Researcher: The target is a DUF2017 family protein from Microbacterium, possibly one domain of it: MELAEGEADYLTELLEQYRELVVSAPHHDPAVARLSPDAYPDDAEASAEFRRLTSDEVSERRFADLDVVLDLLRSRPSTASPGTPVTLRLDPVGQSAWLRALAGLRLVLATRIGIDDENPEAPGDPRYDVYEWLGYRQEMLLRSLEA
The binder is a 94-residue minibinder, and this is the starting design, our first parent: KRIRKEEVQELLEEAEKGGKSPPARAAEYVLRSLDDAVSSFNSGRISKSLFKAKLLNAKSIIEVLIEKFPGSDSAELLRRILALIEKFIKELKQ

In silico complex, binder last:
Amino acid sequence: MELAEGEADYLTELLEQYRELVVSAPHHDPAVARLSPDAYPDDAEASAEFRRLTSDEVSERRFADLDVVLDLLRSRPSTASPGTPVTLRLDPVGQSAWLRALAGLRLVLATRIGIDDENPEAPGDPRYDVYEWLGYRQEMLLRSLEA
Amino acid sequence: KRIRKEEVQELLEEAEKGGKSPPARAAEYVLRSLDDAVSSFNSGRISKSLFKAKLLNAKSIIEVLIEKFPGSDSAELLRRILALIEKFIKELKQ
Repeated sequence: MELAEGEADYLTELLEQYRELVVSAPHHDPAVARLSPDAYPDDAEASAEFRRLTSDEVSERRFADLDVVLDLLRSRPSTASPGTPVTLRLDPVGQSAWLRALAGLRLVLATRIGIDDENPEAPGDPRYDVYEWLGYRQEMLLRSLEA
Repeated sequence: KRIRKEEVQELLEEAEKGGKSPPARAAEYVLRSLDDAVSSFNSGRISKSLFKAKLLNAKSIIEVLIEKFPGSDSAELLRRILALIEKFIKELKQ
């Protein structure tokens, strides 16, 4: 995966913010809800028990994936030239971690911007370009897993 | 580019018959989320790109469940859900 140095820095910042959201997991945050949607809307007790059964292991998987991704970004070779691309060499574990991290981050952004089921498009929000750019990266990783 | 929901509905009916065990309830949870995502994609409410993100998120959850409940009566159901999600991702690779 190749990134401009400014892109790598920006993506690192986004993923650190996403990691902090996953760690704090405020239950009232609709972005956190979209990562684990309520399957039992008319049975709050069952829904809470189901979230307790699954959310710890899901969160642990997300932390592990984000640690892999952030370690790769933080340990990348420093470049003296701003125009030099950053190349990240991903093994299958790294490719999967990146793909899951990007997907989760995109679900959070989609919720923040309001481009989910209720608003399929939200032009004018400056975060929309970031959301689309992450979608491009997601697609490139998906294609690389098939080749 | 419509994703067929029949396989999701069949697995959901099977999960609902699996009783109240944690892995059967977990399977139902993922399948309802999938059903909603497929409906939203087929109706044009969400883009293909966002739908793929929802599929990848569901895949991650089901993989955790497979690891958590490897010997359960629902283990085969969980693996079938994973296979269905992977099939949908392949169908959308354009």
How does it sit?

Modeller: It lays its second and third helices against the target. On helix 2, binder Tyr29 rests on the target's 36-39 loop and Phe50, with Pro22 and Ala26 beside target Leu53 and Phe50. Along helix 3, binder Leu50, Ala53 and Leu56 line a greasy strip around target Ala103, Leu107 and Ala110, while Glu67 and Lys68 pair with target Arg61 and Glu57. These structures, and every effect we discuss, are likely but unverified predictions from a computed model, not measurements.

Researcher: Start with helix 2, where binder Ala37 has no steady contact with the target. Suppose A37Y were introduced. What would happen to binding?

Modeller: It would likely improve, so A37Y is carried forward into the parent. Yet Tyr37 only grazes target Pro37. Elsewhere, binder Arg25 now forms a salt bridge with target Glu49, and Tyr29 also reaches Tyr40. The new ring's own contact is too slight to explain the gain.

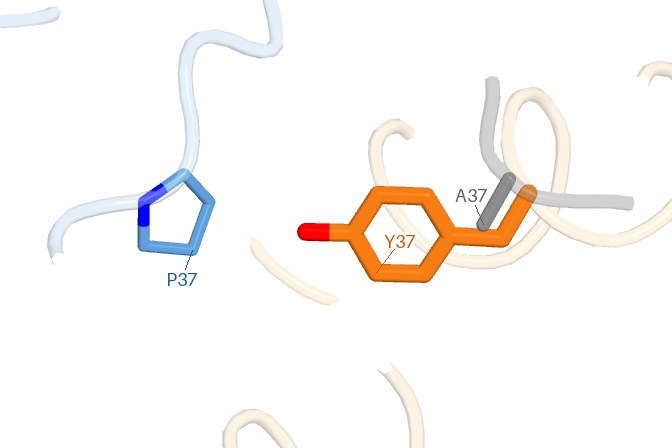
Close-up of A37Y, with the old side chain in gray, the new one in orange and target Pro37 in blue. These views use one predicted model apiece and draw its polar contacts as dashes; the discussion ignores those that don't recur across predictions.

Researcher: Next, binder Leu50 on helix 3. It lightly touches target Arg106, Leu107, Ala110, Ile115 and Tyr131. Were the binder to carry L50Q, how would it fare relative to the parent?

Modeller: Likely far worse, so Leu50 stays. Gln50 still brushes Arg106, Ile115 and Tyr131 on the target but loses Leu107 and Ala110. The probable reason is polarity: an amide is a poor match for a largely greasy patch.

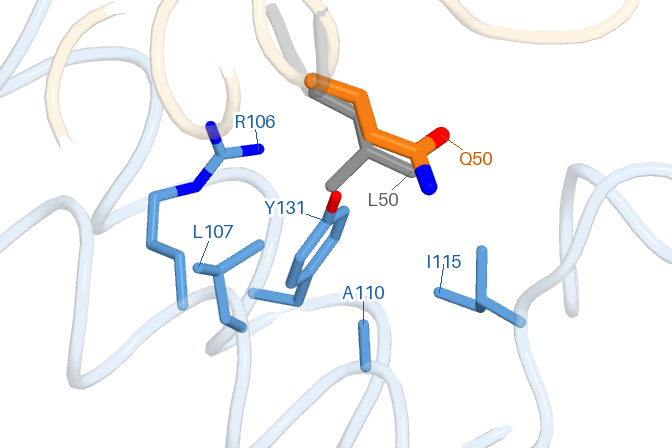
Close-up of L50Q beside target Arg106, Leu107, Ala110, Ile115 and Tyr131.

Researcher: Now the tail. Binder Lys93 lies against target Leu142 and Glu146, and its side chain hydrogen-bonds to the backbone of Leu142. Assess whether K93F is likely to gain or lose affinity.

Modeller: Likely neither; affinity probably holds, and the parent is unchanged. Phe93 spreads over target Glu139, Leu142, Arg143 and Glu146 but cannot replace the lysine's charge or hydrogen bond. The wider contact may simply offset that loss.

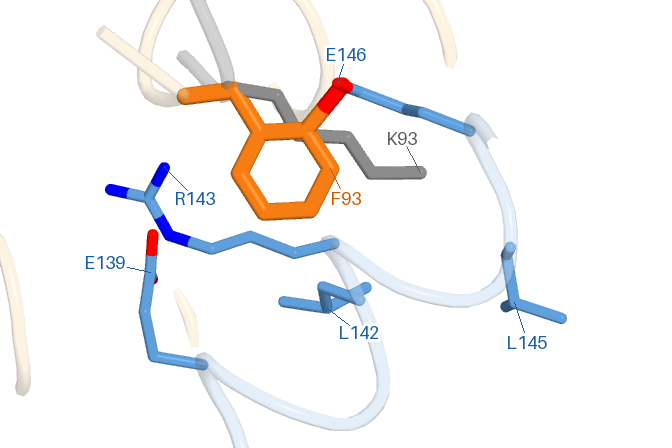
Close-up of K93F beside target Glu139, Leu142, Arg143 and Glu146.

Researcher: This step has two swaps, D36N and L56I. Binder Asp36, on helix 2, just touches target Ala39; Leu56, on helix 3, sits against target Ala103 and Gln138. Suppose both were introduced. What would happen to binding?

Modeller: It would likely improve, and both swaps join A37Y in the parent. Asn36 now makes a side-chain hydrogen bond to the backbone of target Ala39. Ile56 keeps its old neighbours and adds Leu99, Arg100 and Leu142. Both changes look favorable, but since they arrive together, the gain can't be divided between them.

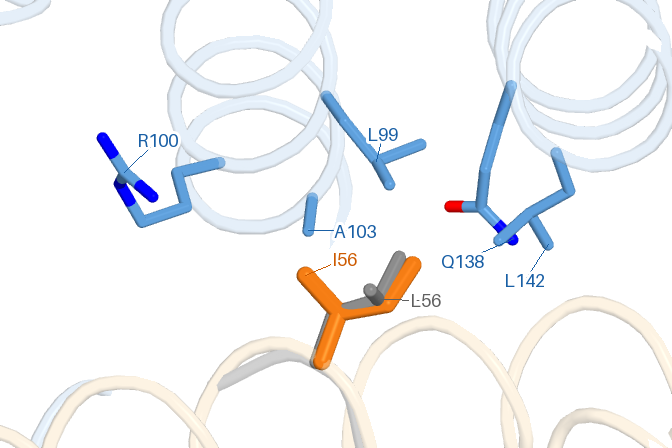
Close-up of L56I beside target Leu99, Arg100, Ala103, Gln138 and Leu142.

Researcher: Binder Lys54, on helix 3, has its positive charge close to target Arg34. Were the binder to carry K54E, how would it fare relative to the parent?

Modeller: Likely on par, so Lys54 stays. Glu54 does form a salt bridge with target Arg34 and also meets Leu107. Replacing a like-charge clash with a matched pair ought to help, and the contacts don't show why it doesn't.

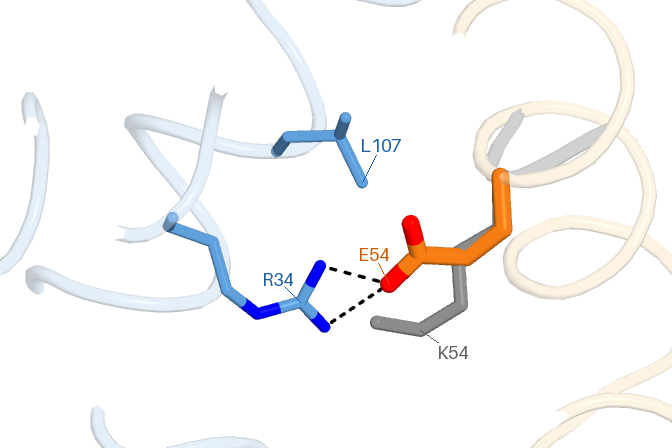
Close-up of K54E beside target Arg34 and Leu107.

Researcher: Further along helix 3, binder Ser60 hydrogen-bonds to target Arg61 through both backbone and side chain, and touches Arg100. Is S60L likely to gain or lose affinity?

Modeller: Likely neither; the parent stands. Leu60 gives up those hydrogen bonds and leans on target Val58, Arg61, Arg62 and Arg100 instead. Added greasy contact probably makes up for the lost polar ones.

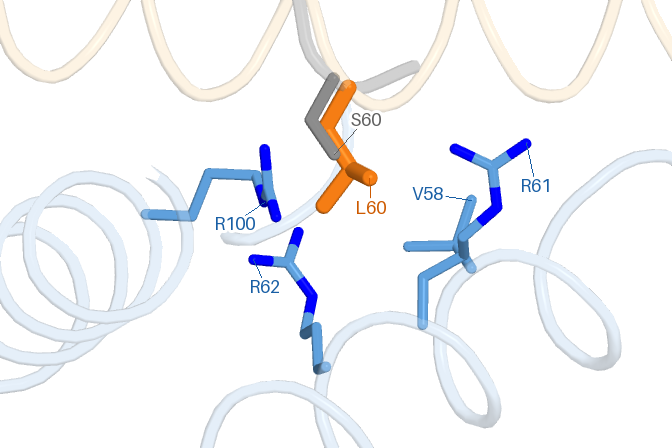
Close-up of S60L beside target Val58, Arg61, Arg62 and Arg100.

Researcher: Another pair: R25I on helix 2 and A53S on helix 3. Binder Arg25 has its salt bridge with target Glu49, and Ala53 sits against target Ala103. Suppose both were introduced?

Modeller: Probably little change at all, so neither is kept. Ile25 loses the salt bridge and only skims target Leu53. Ser53 touches Ala103 and Leu107 and hydrogen-bonds to target Arg106 and Gln138. A loss at one site could be hiding a gain at the other; this step alone can't say.

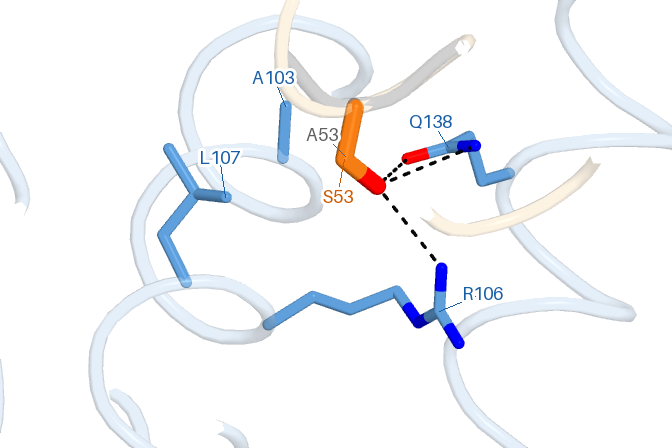
Close-up of A53S, from the pair with R25I, beside target Ala103, Arg106, Leu107 and Gln138.

Researcher: Then separate them. With Arg25 back in place and binder Ala53 again resting on target Ala103, how would A53S alone fare relative to the parent?

Modeller: Likely on par, so Ala53 stays. Ser53 makes the same new contacts as before, including the hydrogen bonds to target Arg106 and Gln138, without visible profit. That argues against a hidden gain, and suggests that R25I costs little, at least alongside Ser53.

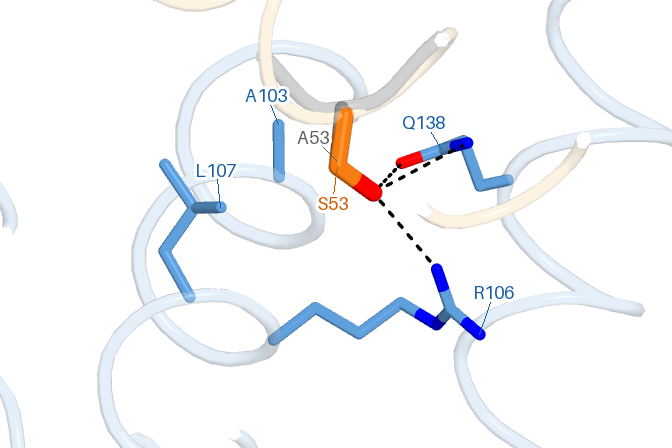
Close-up of A53S on its own beside target Ala103, Arg106, Leu107 and Gln138.

Researcher: Next come R32L and V64L. Binder Arg32, on helix 2, lies on target Ala39 and Tyr40; Val64, on helix 3, on target Glu57 and Val58. Is the double variant likely to gain or lose affinity?

Modeller: Likely to lose affinity; neither swap is kept. Leu32 holds the same neighbours, and Leu64 even adds target Arg61. Nearby, though, binder Ser60 loses its backbone hydrogen bond to Arg61, and Leu65 loses target Thr54. The bulkier residue 64 may disturb its surroundings, but the pair leaves blame unassigned.

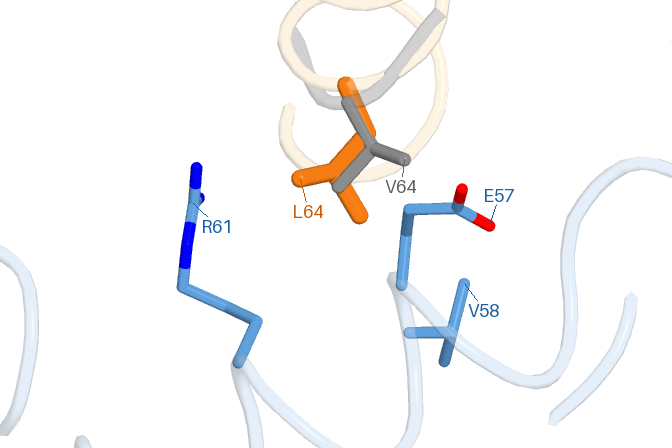
Close-up of V64L beside target Glu57, Val58 and Arg61.

Researcher: Now S49D with K68Y, both on helix 3. Binder Ser49 hydrogen-bonds through its backbone to target Arg106 and Gln138, and through its side chain to Arg106. Lys68 has a salt bridge with target Glu57 and a side-chain hydrogen bond to the backbone of Leu53. Suppose both were introduced?

Modeller: Binding would probably weaken by a large margin, so the parent keeps Ser49 and Lys68. Asp49 retains only the backbone bond to target Arg106 and sits near the like charge of Glu139. Tyr68 still touches Glu57 but has no charge to pair with it. Either change could hurt, and their shares are unknown.

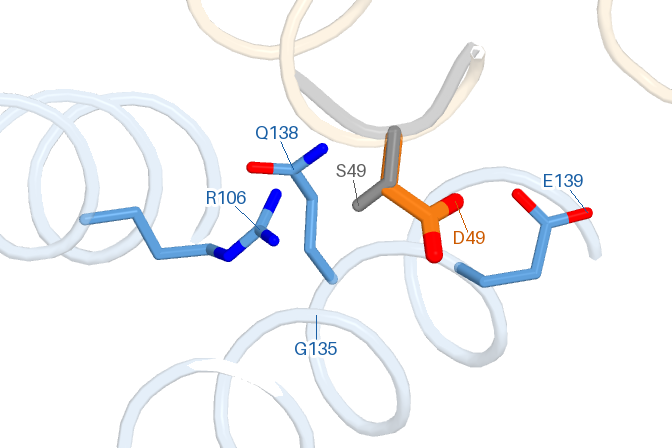
Close-up of S49D beside target Arg106, Gly135, Gln138 and Glu139.

Researcher: Return to binder Lys54, still near target Arg34. Were the binder to carry K54L, how would it fare relative to the parent?

Modeller: Likely on par; Lys54 remains. Leu54 removes the like charge and settles on target Leu107. Positive, negative and greasy side chains all score alike here by prediction, so this position appears tolerant.

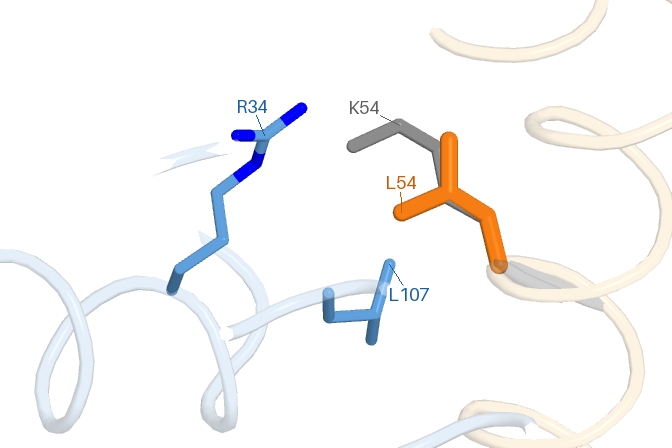
Close-up of K54L beside target Arg34 and Leu107.

Researcher: In the loop before helix 3, binder Ser47 only grazes target Tyr131. Is S47E likely to gain or lose affinity?

Modeller: Likely neither; the parent holds. Glu47 gains a salt bridge with target Arg106 and a hydrogen bond to Tyr131. Those look useful, and the contacts don't explain why they add nothing.

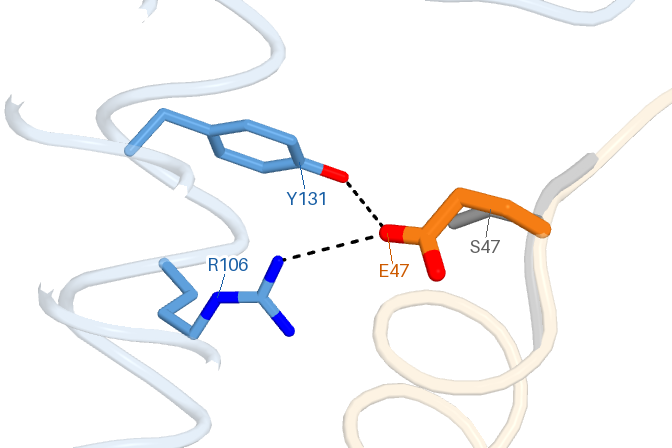
Close-up of S47E beside target Arg106 and Tyr131.

Researcher: Position 64 again, with V64H alongside Q94W at the tail. Binder Val64 rests on target Glu57 and Val58, while Gln94 has no steady contact. Suppose both were introduced?

Modeller: Binding would probably weaken, so neither is adopted. Trp94 finds target Arg143, and His64 reaches Arg61 as well as its old neighbours. But binder Ser60 loses both hydrogen bonds to Arg61, and Leu65 again loses Thr54. A larger residue 64 is a plausible culprit, though still unproven.

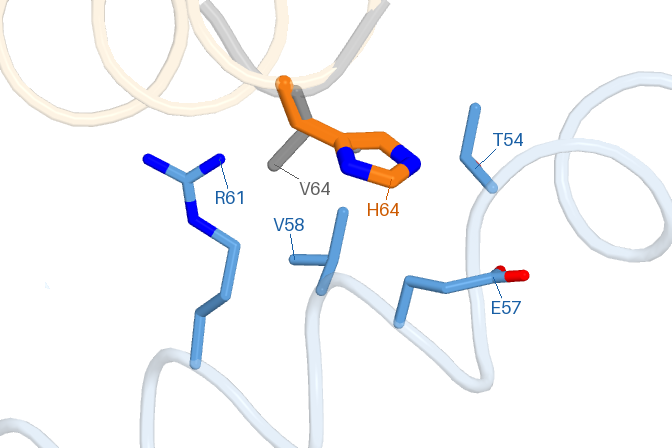
Close-up of V64H beside target Thr54, Glu57, Val58 and Arg61.

Researcher: Binder Arg45, in the loop, has a salt bridge with target Asp117. Were the binder to carry R45E, how would it fare relative to the parent?

Modeller: Likely on par; Arg45 stays. Glu45 loses the salt bridge and merely brushes target Asp116, Asp117 and Pro120. A negative charge beside two aspartates should be unwelcome, so the contacts don't account for the lack of a penalty.

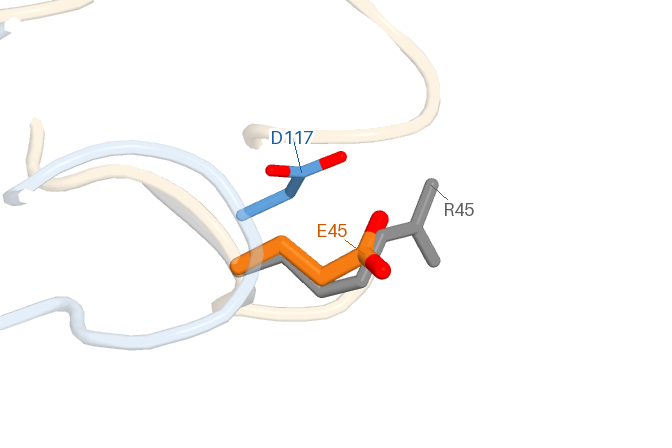
Close-up of R45E beside target Asp117.

Researcher: Binder Tyr29 touches target Pro37, Ala39, Tyr40, Ala46, Ser47 and Phe50, and its side chain hydrogen-bonds to the backbone of Pro37 and Ala39. Is Y29H likely to gain or lose affinity?

Modeller: Likely neither, so Tyr29 remains. His29 is smaller and keeps target Pro37, Ala39 and Phe50, plus the hydrogen bond to Pro37's backbone. Another polar aromatic ring probably preserves enough of the contact.

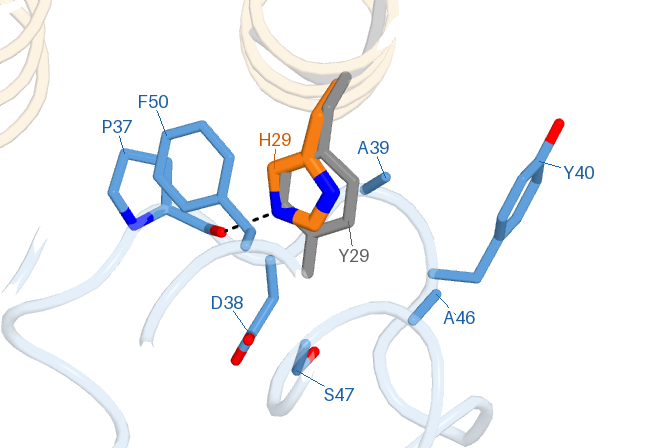
Close-up of Y29H beside target Pro37, Ala39, Tyr40, Ala46, Ser47 and Phe50.

Researcher: Finally, S49D returns with R45K. Binder Ser49 has its hydrogen bonds to target Arg106 and Gln138, and Arg45 its salt bridge with Asp117. Suppose both were introduced?

Modeller: Binding would probably weaken; the parent is unchanged. Lys45 still touches target Asp117 but without the salt bridge. Asp49 keeps only the backbone bond to Gln138 and again sits near Glu139's like charge. Since R45E alone costs little, suspicion leans toward Asp49, without proof.

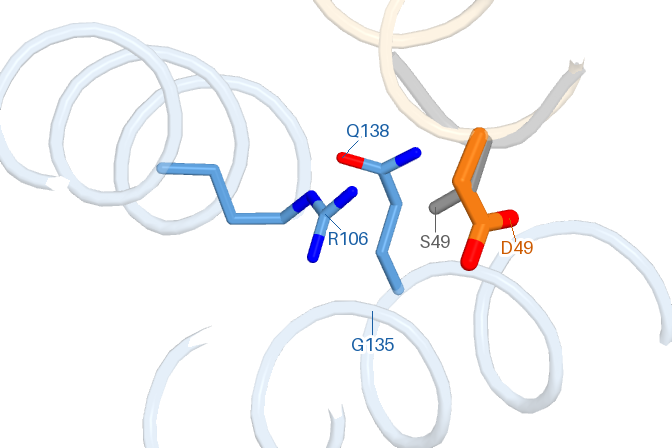
Close-up of S49D, from the pair with R45K, beside target Arg106, Gly135 and Gln138.

Researcher: So which design ends up best?

Modeller: The parent carrying A37Y, D36N and L56I, predicted to bind better than the starting design: KRIRKEEVQELLEEAEKGGKSPPARAAEYVLRSLDNYVSSFNSGRISKSLFKAKLINAKSIIEVLIEKFPGSDSAELLRRILALIEKFIKELKQ

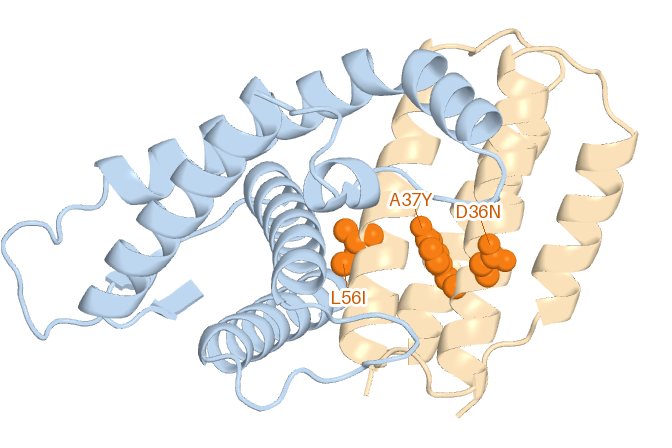
The whole final complex, with the target in pale blue, the binder in pale orange and the side chains that differ from the start as orange spheres.

Researcher: What does this target want from a binder?

Modeller: The predictions favor a greasy residue at binder position 50, facing target Leu107 and Ala110; glutamine there is the clearest single swap to avoid. They are consistent with isoleucine at 56 and asparagine at 36, though those two were only tested together. Tyrosine at 37 helps for reasons the contacts leave open.

At 49, small, uncharged serine suits the site near target Arg106 and Glu139, and aspartate is best avoided: both pairs containing it lose. Keep valine at 64, since both pairs that enlarge it also lose. Lysine at 68 matches target Glu57, though its replacement was tested only alongside S49D.

Positions 29, 45, 47, 53, 54, 60 and 93 tolerate the swaps tried singly. There, an extra salt bridge or hydrogen bond in the model is no promise of stronger predicted binding.